# Redesigning an antibody surface for a HAD family hydrolase

The target is a HAD family hydrolase from Chloroflexota, possibly one domain of a longer protein. The binder is an antibody Fv, with a heavy chain (HC) and a light chain (LC). Every structure and every verdict below is computed: a model's estimate of the interface, not a laboratory measurement, decides how each change is judged.

Target sequence: MNIFFDTDYTILGVDGSLRPHVRELFQYLTLRGHKIYIWSGNGIRTKDIEKHRLSNFVTEYFEKPVHDYWANTSRLPTEDHPDVVIDDNLEIVAILGGIWVNQYYFPNKADIEMKAVKEIIRDIELSGTSENPRFRQLKF

Starting design: VH: QVQLVESGGGVVQPGRSLRLSCASSGFTFSDYQMHWVRQPPGKGLEWVAFIWSDGDIIYYSDSVKGRFTISRDNSKNTVYLQMNSLRAEDTALYYCARPDYDLGTVYTLAYWGQGTLVTVSS VL: EIVLTQSPSSLSASVQDRVTITCRASQVINDELAWFQQKPGKAPKLLIYAADELASGVPSRFRGSGSGTDFTLTISSLQPEDFATYYCQQDLEVPATFGGGTKVDIK

The two are predicted to dock like this:
Amino acid sequence: MNIFFDTDYTILGVDGSLRPHVRELFQYLTLRGHKIYIWSGNGIRTKDIEKHRLSNFVTEYFEKPVHDYWANTSRLPTEDHPDVVIDDNLEIVAILGGIWVNQYYFPNKADIEMKAVKEIIRDIELSGTSENPRFRQLKF
Amino acid sequence: QVQLVESGGGVVQPGRSLRLSCASSGFTFSDYQMHWVRQPPGKGLEWVAFIWSDGDIIYYSDSVKGRFTISRDNSKNTVYLQMNSLRAEDTALYYCARPDYDLGTVYTLAYWGQGTLVTVSS
Amino acid sequence: EIVLTQSPSSLSASVQDRVTITCRASQVINDELAWFQQKPGKAPKLLIYAADELASGVPSRFRGSGSGTDFTLTISSLQPEDFATYYCQQDLEVPATFGGGTKVDIK
């Protein structure tokens, strides 16, 4: 699957620190044969991903649309269309299909949101869907 | 005060089976991927097998694939290596190892046990 | 699978010498390389991770350098306790392969 991660408050905090378990999740997803994409409403975030030594896992970087999510996402190359969007913004998750996560602002070693993301991805791999309330199925 | 203690090594004939155990303490075992690495006497390190923290992903080196089985019991804080169809070339000191993913990746082996010796001889 | 080639396979050196050990990867691994020290009868000890980051409690005379495919471990002033075998390991992907090792002996 093509899995798109938002940056700020999804995998990065206010201070640019990495959310717990992101690196472990990226390694897991790569081993499962998924492709990882990074996008942000604040431009191309290559430098922030390189700072956290995650660039080896990333297939491509895009600017995240700030409105008209479906129309703007459909303009991406066909091979790079999102299957699952991981975001703290419920609106884009509800429109494009994906997993809504709680916002990550300040360093918190007890945060387990990325572990929950892993479990939901596993549900999708096994059955094509998840009963977890964080999951939003893509609408046809 | 991470501790890893391997056991179950011994002397066996070719074609026989042996089960290794690695008991752990001093950390939350269910949070960590576990590895087996072996070292034949007087030779280098050879990575053997890897298991994800929940057992969801398992990987073997080509030299042991189909003969060895890695498993874990998170309620007992223990990882196992079931070794079937043993060959003379499997003779080695077998280590279990734990990554430190705060330092590197799930493959960056920061903590090692003492090892348990397996000798396969006729 | 990523093959790691260490060089030299062995060397002899005196206390206070500068020692340099190389590791070459068969493909680009960026900075995903670790160095280990192993003394006879002991488990390997992590010295360096991320190509150039010193593990906790490791003396500053140890230095890792390089990126991409070519990596170096340098011991700036060899001490009696540094006579050991050194291994590189790529930690990017499975199988998490090791180099063949470099034995550092007393001259």

Residues are numbered sequentially along each chain. The modelled site is mostly helical and rich in positive charge, with target Arg23, Arg32, Lys115, Lys118 and Arg122 on helices and Arg53 in a loop. Among them lie Leu31, Tyr28 and Phe57, which offer greasier surface, and the acidic Glu24 and Glu119.

The starting design meets this surface mainly through its heavy chain. In the second heavy-chain loop, CDR-H2, Phe50, Trp52 and Ile57 cover Leu31 and its neighbors, while Asp54 and Asp56 pair with basic residues. CDR-H3 adds backbone hydrogen bonds, and the light chain reaches Arg53 and Asn56.

Each step changes the best design so far, called the reference. A variant predicted to be better becomes the new reference; otherwise the reference stands.

## Step 1: HC F50P and HC D56N

Both positions are in CDR-H2. Phe50 packed against target Leu31. Asp56 formed a salt bridge with Arg122, a hydrogen bond with Tyr28, and contacts with both residues.

The calculation strongly disfavored the pair, and the reference stayed. The model did not settle on a placement for either new residue, so their contacts are unknown. Proline removes an aromatic ring and asparagine removes a negative charge, and either loss could matter here; the pairing cannot separate them.

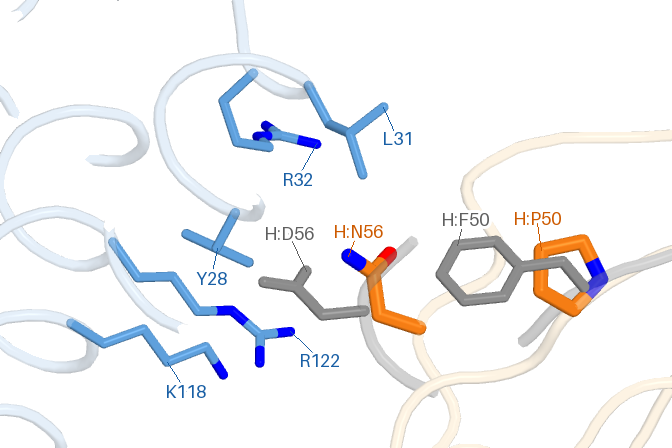
HC F50P and D56N near target Leu31, Tyr28 and Arg122, with the old side chains in gray, the new ones in orange and the target's residues in blue. Dashes in these pictures mark polar contacts in a single prediction; only those that persist from model to model count as bonds in the text.

## Step 2: HC I57Y

Ile57, also in CDR-H2, lay against target Tyr28, Leu31 and Arg32. The change swapped a compact, branched greasy side chain for a larger aromatic one with a hydroxyl.

The modelled interaction became much weaker, so Ile57 was kept. No dependable position emerged for the tyrosine. Its extra bulk may be hard to fit in the space isoleucine occupied.

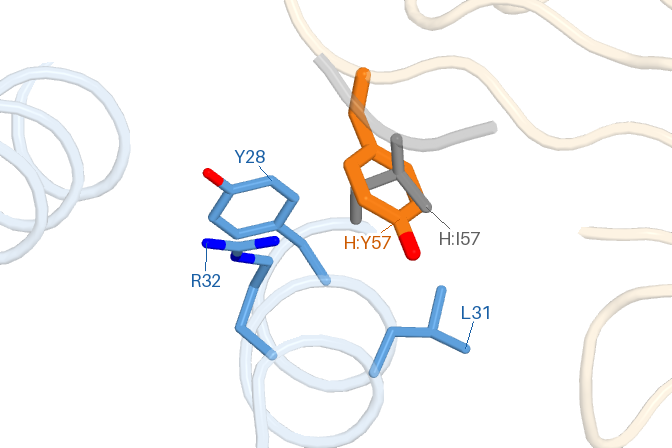
HC I57Y beside target Tyr28, Leu31 and Arg32.

## Step 3: HC D54Y and LC L92P

Asp54 in CDR-H2 made salt bridges with target Lys118 and Arg122, despite sitting close to the like-charged Glu119. In the light chain's third loop, CDR-L3, Leu92 rested on Asn56.

Together, these changes were predicted to diminish binding severely, and neither was carried forward. The new contacts could not be placed reliably. Tyrosine cannot replace aspartate's charge, which is a plausible part of the problem, but the proline may have contributed too.

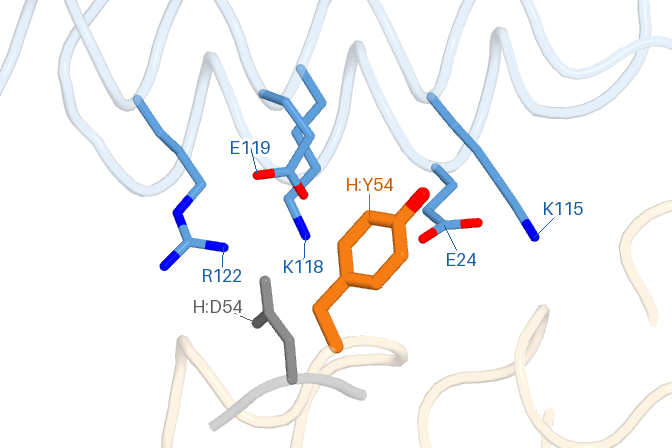
HC D54Y near target Lys118, Glu119 and Arg122.

## Step 4: HC G104W

Gly104 sits in CDR-H3, where its backbone hydrogen-bonded to target Arg23. Tryptophan puts the largest natural side chain where there had been none.

This was another large predicted loss, and the glycine remained. The model offered no trustworthy arrangement for the tryptophan. Sheer size is the likeliest objection.

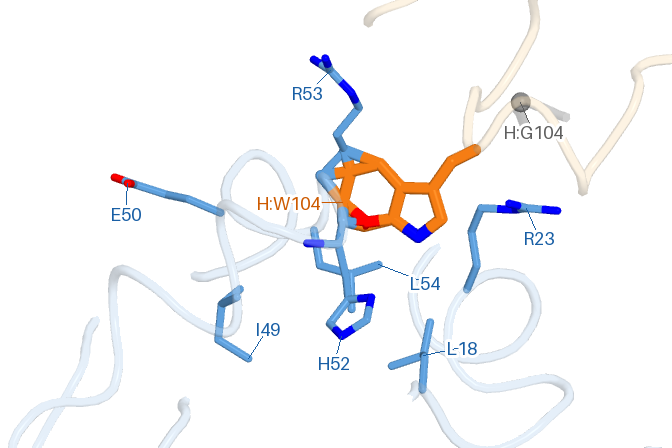
HC G104W near target Arg23 and Arg53.

## Step 5: HC V106E

Val106, further along CDR-H3, packed on target Gln27 and also hydrogen-bonded to it through its backbone. Glutamate is longer and carries a negative charge.

The calculation disfavored the change by a wide margin, leaving the reference as it was. Where the glutamate would sit remained unclear. Placing a charge where a small greasy side chain had packed probably carries a cost.

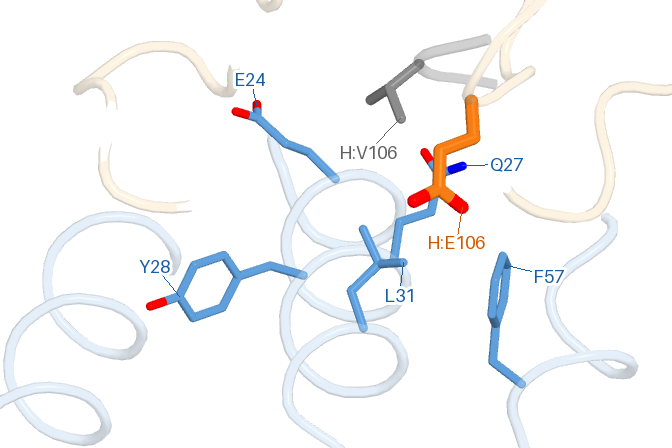
HC V106E near target Gln27, Leu31 and Phe57.

## Step 6: HC Y107F

Tyr107, next along CDR-H3, had only marginal contact with target Gln27 and Leu31. Phenylalanine keeps the ring and drops the hydroxyl.

The predicted interaction was essentially unchanged, and the reference was retained. Phe107 packed more clearly on Leu31, but that brought no overall gain. In this version of the design, the hydroxyl appeared to contribute little.

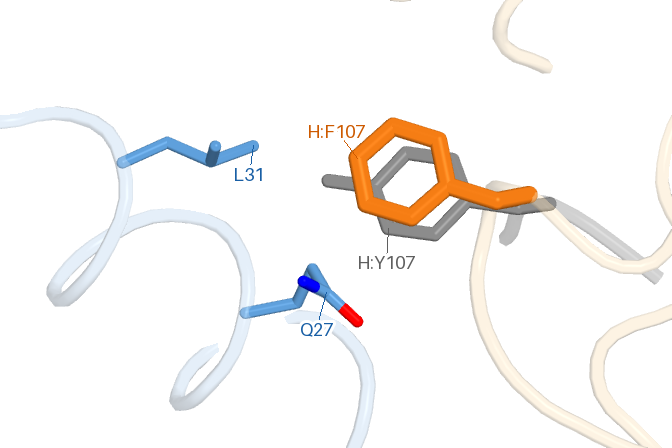
HC Y107F near target Gln27 and Leu31.

## Step 7: HC D54Q

This step returned to Asp54 and its salt bridges with target Lys118 and Arg122, this time alone. Glutamine is polar but uncharged.

The modelled interaction became far weaker, and Asp54 stayed. Glutamine's new contacts could not be assigned with confidence. With no second change to share the blame, the result suggests that polarity alone is not enough and that negative charge matters opposite these two basic residues.

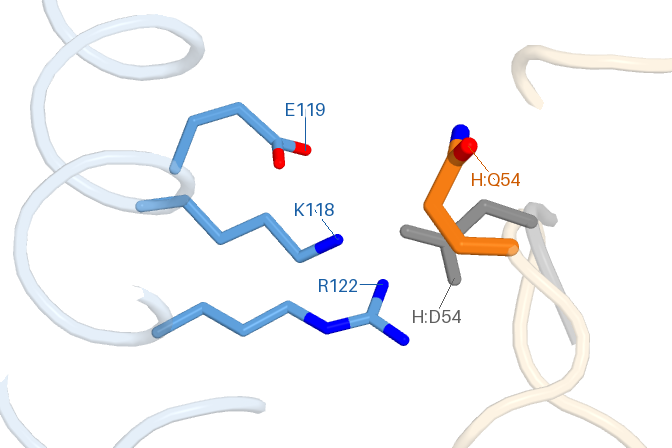
HC D54Q near target Lys118, Glu119 and Arg122.

## Step 8: HC W52F

Trp52, near the center of CDR-H2, packed on target Glu24, Gln27, Tyr28 and Leu31. Phenylalanine is also aromatic, but smaller.

The calculation favored this change, and W52F entered the reference. Phe52 kept all four packing contacts. Around it, HC Gln33 and Tyr107 gained hydrogen bonds to Gln27, and HC Ser53 gained one to Glu24. HC Asp56 lost its hydrogen bond to Tyr28, and the backbone bonds from Gly104 to Arg23 and from Val106 to Gln27 disappeared. A smaller ring may have let the surrounding loops settle into a better arrangement.

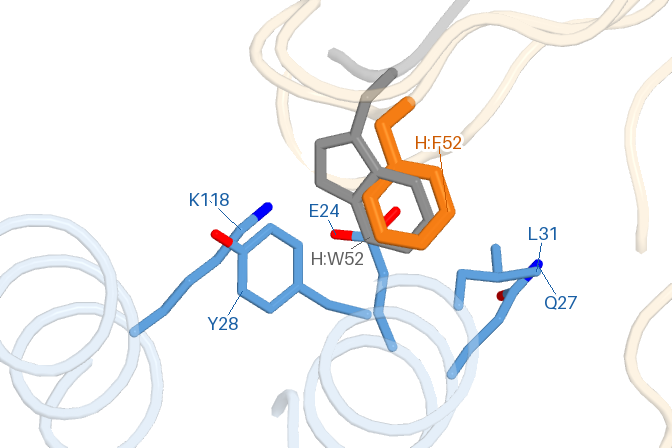
HC W52F against target Glu24, Gln27, Tyr28 and Leu31.

## Step 9: HC Y101R

In the updated reference, Tyr101 of CDR-H3 hydrogen-bonded to target Glu24. Arginine is long, flexible and positively charged.

The change was predicted to diminish binding, so Tyr101 was kept. Arg101 made only slight contact with His21, and the bond to Glu24 was gone. Opposite charge might have seemed a good match for Glu24, but in the model no such pairing formed to make up for the loss.

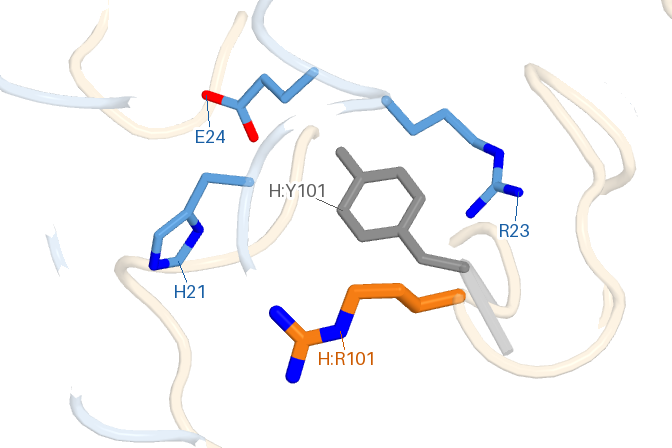
HC Y101R near target His21, Arg23 and Glu24.

## Step 10: HC V106L

Val106 now packed on target Gln27 and Phe57. Leucine is still greasy, but slightly larger and differently shaped.

The modelled interaction weakened, and valine stayed in place. Leu106 held on to Phe57 but lost its packing on Gln27, even though Gly104 regained a backbone hydrogen bond to Arg23. This spot seems sensitive to shape as well as greasiness.

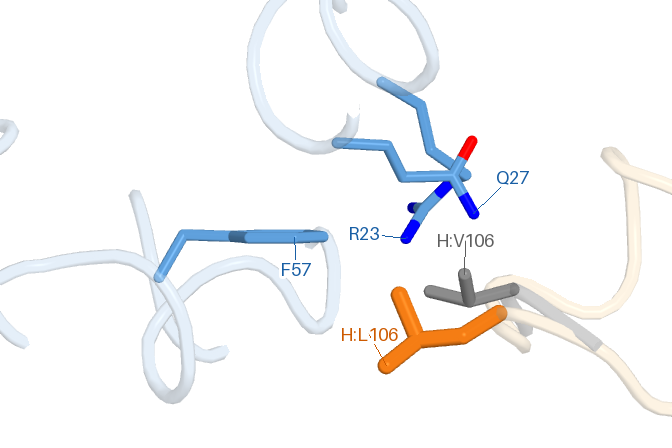
HC V106L near target Gln27 and Phe57.

## Step 11: HC D56R and LC A50G

Asp56 now formed salt bridges with both target Lys118 and Arg122, and packed on Tyr28 and Arg122. LC Ala50, in CDR-L2, just grazed Arg53.

The pair was heavily disfavored, and the reference was unchanged. Neither new residue could be placed reliably. Arginine would set positive charge against positive charge, a likely source of trouble, although the glycine's share is unknown.

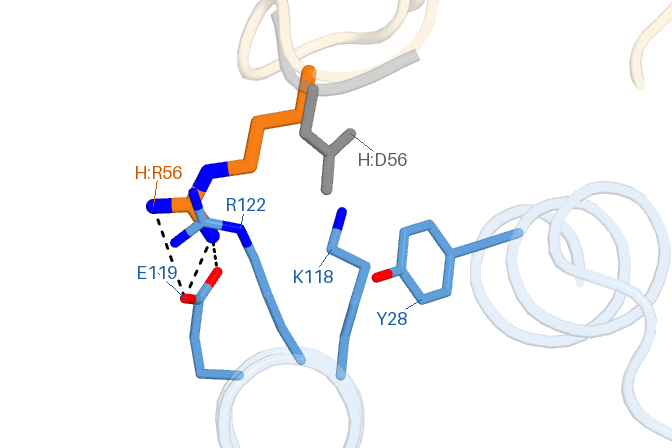
HC D56R near target Tyr28, Lys118 and Arg122.

## Step 12: HC S53M

Ser53 in CDR-H2 hydrogen-bonded to target Glu24. Methionine gives up that polar group for a longer, flexible, mostly greasy side chain.

The change was predicted to boost binding, and S53M joined the reference. Met53 packed on Glu24, and HC Tyr101 now packed there too. Phe52 shifted, gaining contact with Lys118 while losing Glu24 and Leu31. Broader contact may have more than repaid the lost hydrogen bond.

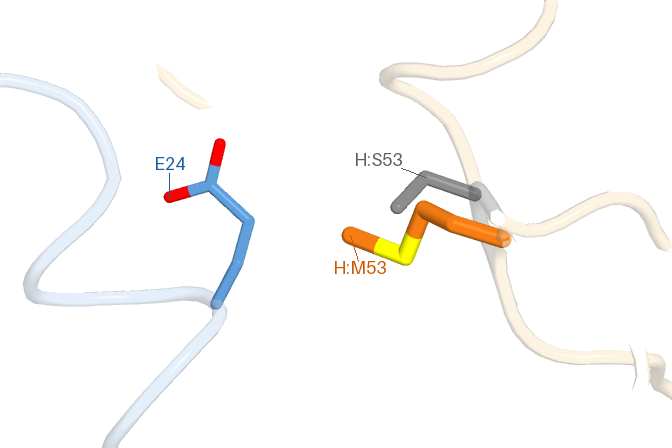
HC S53M beside target Glu24.

## Step 13: HC Y32H and LC V94L

HC Tyr32, in CDR-H1, had no stable contact with the target. LC Val94, in CDR-L3, only brushed Leu31.

The calculation favored the combination, and both changes were carried forward. Yet His32 still had no stable contact, and Leu94 touched Leu31 as lightly as valine had. The one listed gain was a hydrogen bond from HC Tyr101 to Gln27. These contacts do not clearly explain the improvement, nor show which change was responsible.

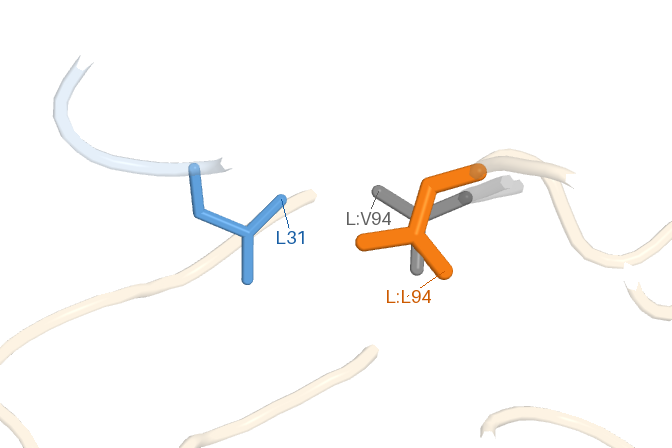
LC V94L, one of the two changes in this step, near target Leu31.

## Step 14: HC G104S

By now, Gly104's backbone hydrogen-bonded to target Arg53 rather than Arg23. Serine adds only a small polar side chain.

The prediction was about level with the reference, which was kept. Ser104 retained the backbone bond and added a side-chain hydrogen bond to Arg23, while HC Tyr101 lost its own backbone bond to Arg23. One contact may simply have offset the other.

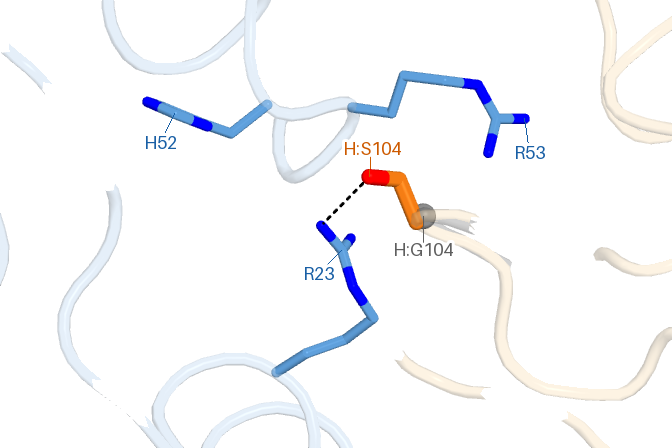
HC G104S near target Arg23 and Arg53.

## Step 15: HC Y101F and HC V106L

Tyr101 now packed on target Arg23 and Glu24, hydrogen-bonded to Gln27, and made a backbone bond to Arg23. Val106 packed on Arg23, Gln27 and Phe57.

The modelled interaction got weaker, and neither change was adopted. Phe101 still packed on Arg23 and Glu24 but lost both hydrogen bonds. Leu106 lost its contact with Arg23, and HC Tyr107 no longer packed on Gln27. Losing tyrosine's hydroxyl may have hurt, but V106L had already fared poorly alone, so the effect of Y101F remains unresolved.

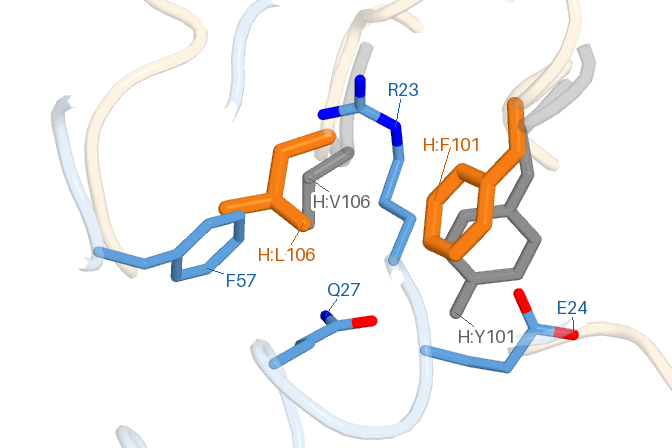
HC Y101F and V106L near target Arg23, Glu24, Gln27 and Phe57.

## Step 16: HC Y107M and LC D31Y

HC Tyr107 now both packed on and hydrogen-bonded to target Gln27. LC Asp31, in CDR-L1, formed a salt bridge with Arg53.

Together the changes were disfavored, and the reference stood. Met107 scarcely reached Gln27, while Tyr31 packed on Arg53 without the salt bridge. LC Glu53 gained a salt bridge to Arg53, but LC Glu32 lost its own, as did Gly104 its backbone bond. Lost polar and charged contacts fit the result, without separating the two changes.

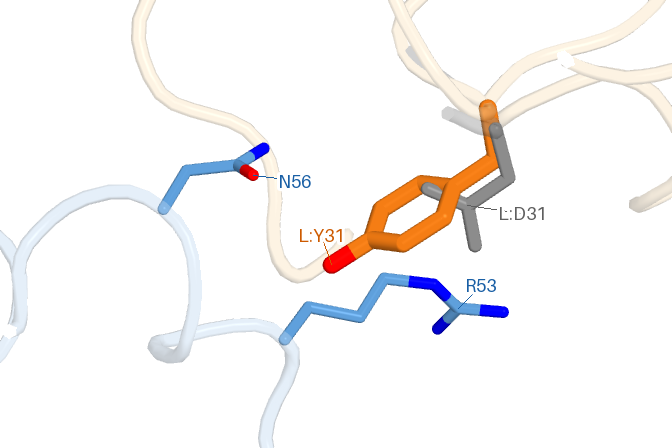
LC D31Y, one of the two changes in this step, near target Arg53 and Asn56.

## The final design

The best design overall carries HC Y32H, W52F and S53M, plus LC V94L. It is predicted to be far better than the starting design, with a confidently modelled interface. Whether it binds in reality is unknown.

Final design: VH: QVQLVESGGGVVQPGRSLRLSCASSGFTFSDHQMHWVRQPPGKGLEWVAFIFMDGDIIYYSDSVKGRFTISRDNSKNTVYLQMNSLRAEDTALYYCARPDYDLGTVYTLAYWGQGTLVTVSS VL: EIVLTQSPSSLSASVQDRVTITCRASQVINDELAWFQQKPGKAPKLLIYAADELASGVPSRFRGSGSGTDFTLTISSLQPEDFATYYCQQDLELPATFGGGTKVDIK

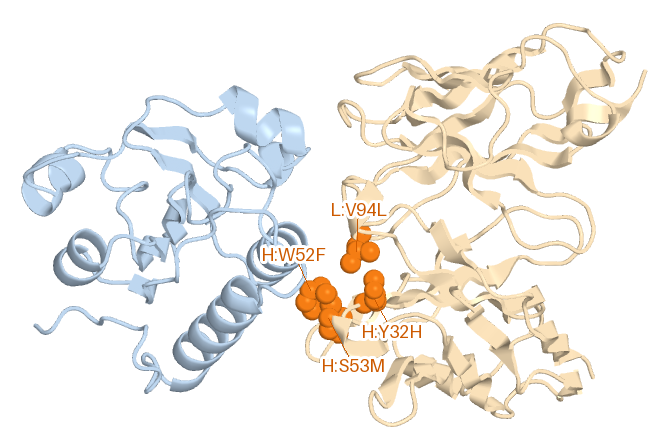
The whole final complex, with the target in pale blue, the binder in pale orange, and the side chains that differ from the start as orange spheres.

## What this target wants from a binder

The predictions favor negative charge facing the basic helix. HC Asp54 is the clearest case: glutamine alone failed badly there. HC Asp56 probably plays a similar role opposite Lys118 and Arg122, though it was only changed alongside other residues. HC Asp31 with Lys115, and LC Asp31 and Glu32 with Arg53, follow the same logic with less direct evidence.

Between the charges, the surface around Tyr28 and Leu31 favors well-fitted greasy side chains: isoleucine at HC 57, and phenylalanine rather than tryptophan at HC 52. Phenylalanine at HC 50 fits this pattern but was never tested alone. At HC 53, methionine against Glu24 was preferred to serine.

CDR-H3 calls for restraint. Position 104 tolerates glycine or serine but not tryptophan, and position 106 favors valine over leucine or glutamate. Tyrosine at 101 is preferred to arginine, and its hydrogen bonds may help. At 107, losing the hydroxyl made little difference in the starting design, while the later methionine result is clouded by its partner.

What to avoid, on these predictions, is neutralizing Asp54, putting positive charge at HC 56, or forcing bulk into tight spots. A new side chain can also rearrange its neighbors, so it is best judged by the whole interface, not by its own contacts alone.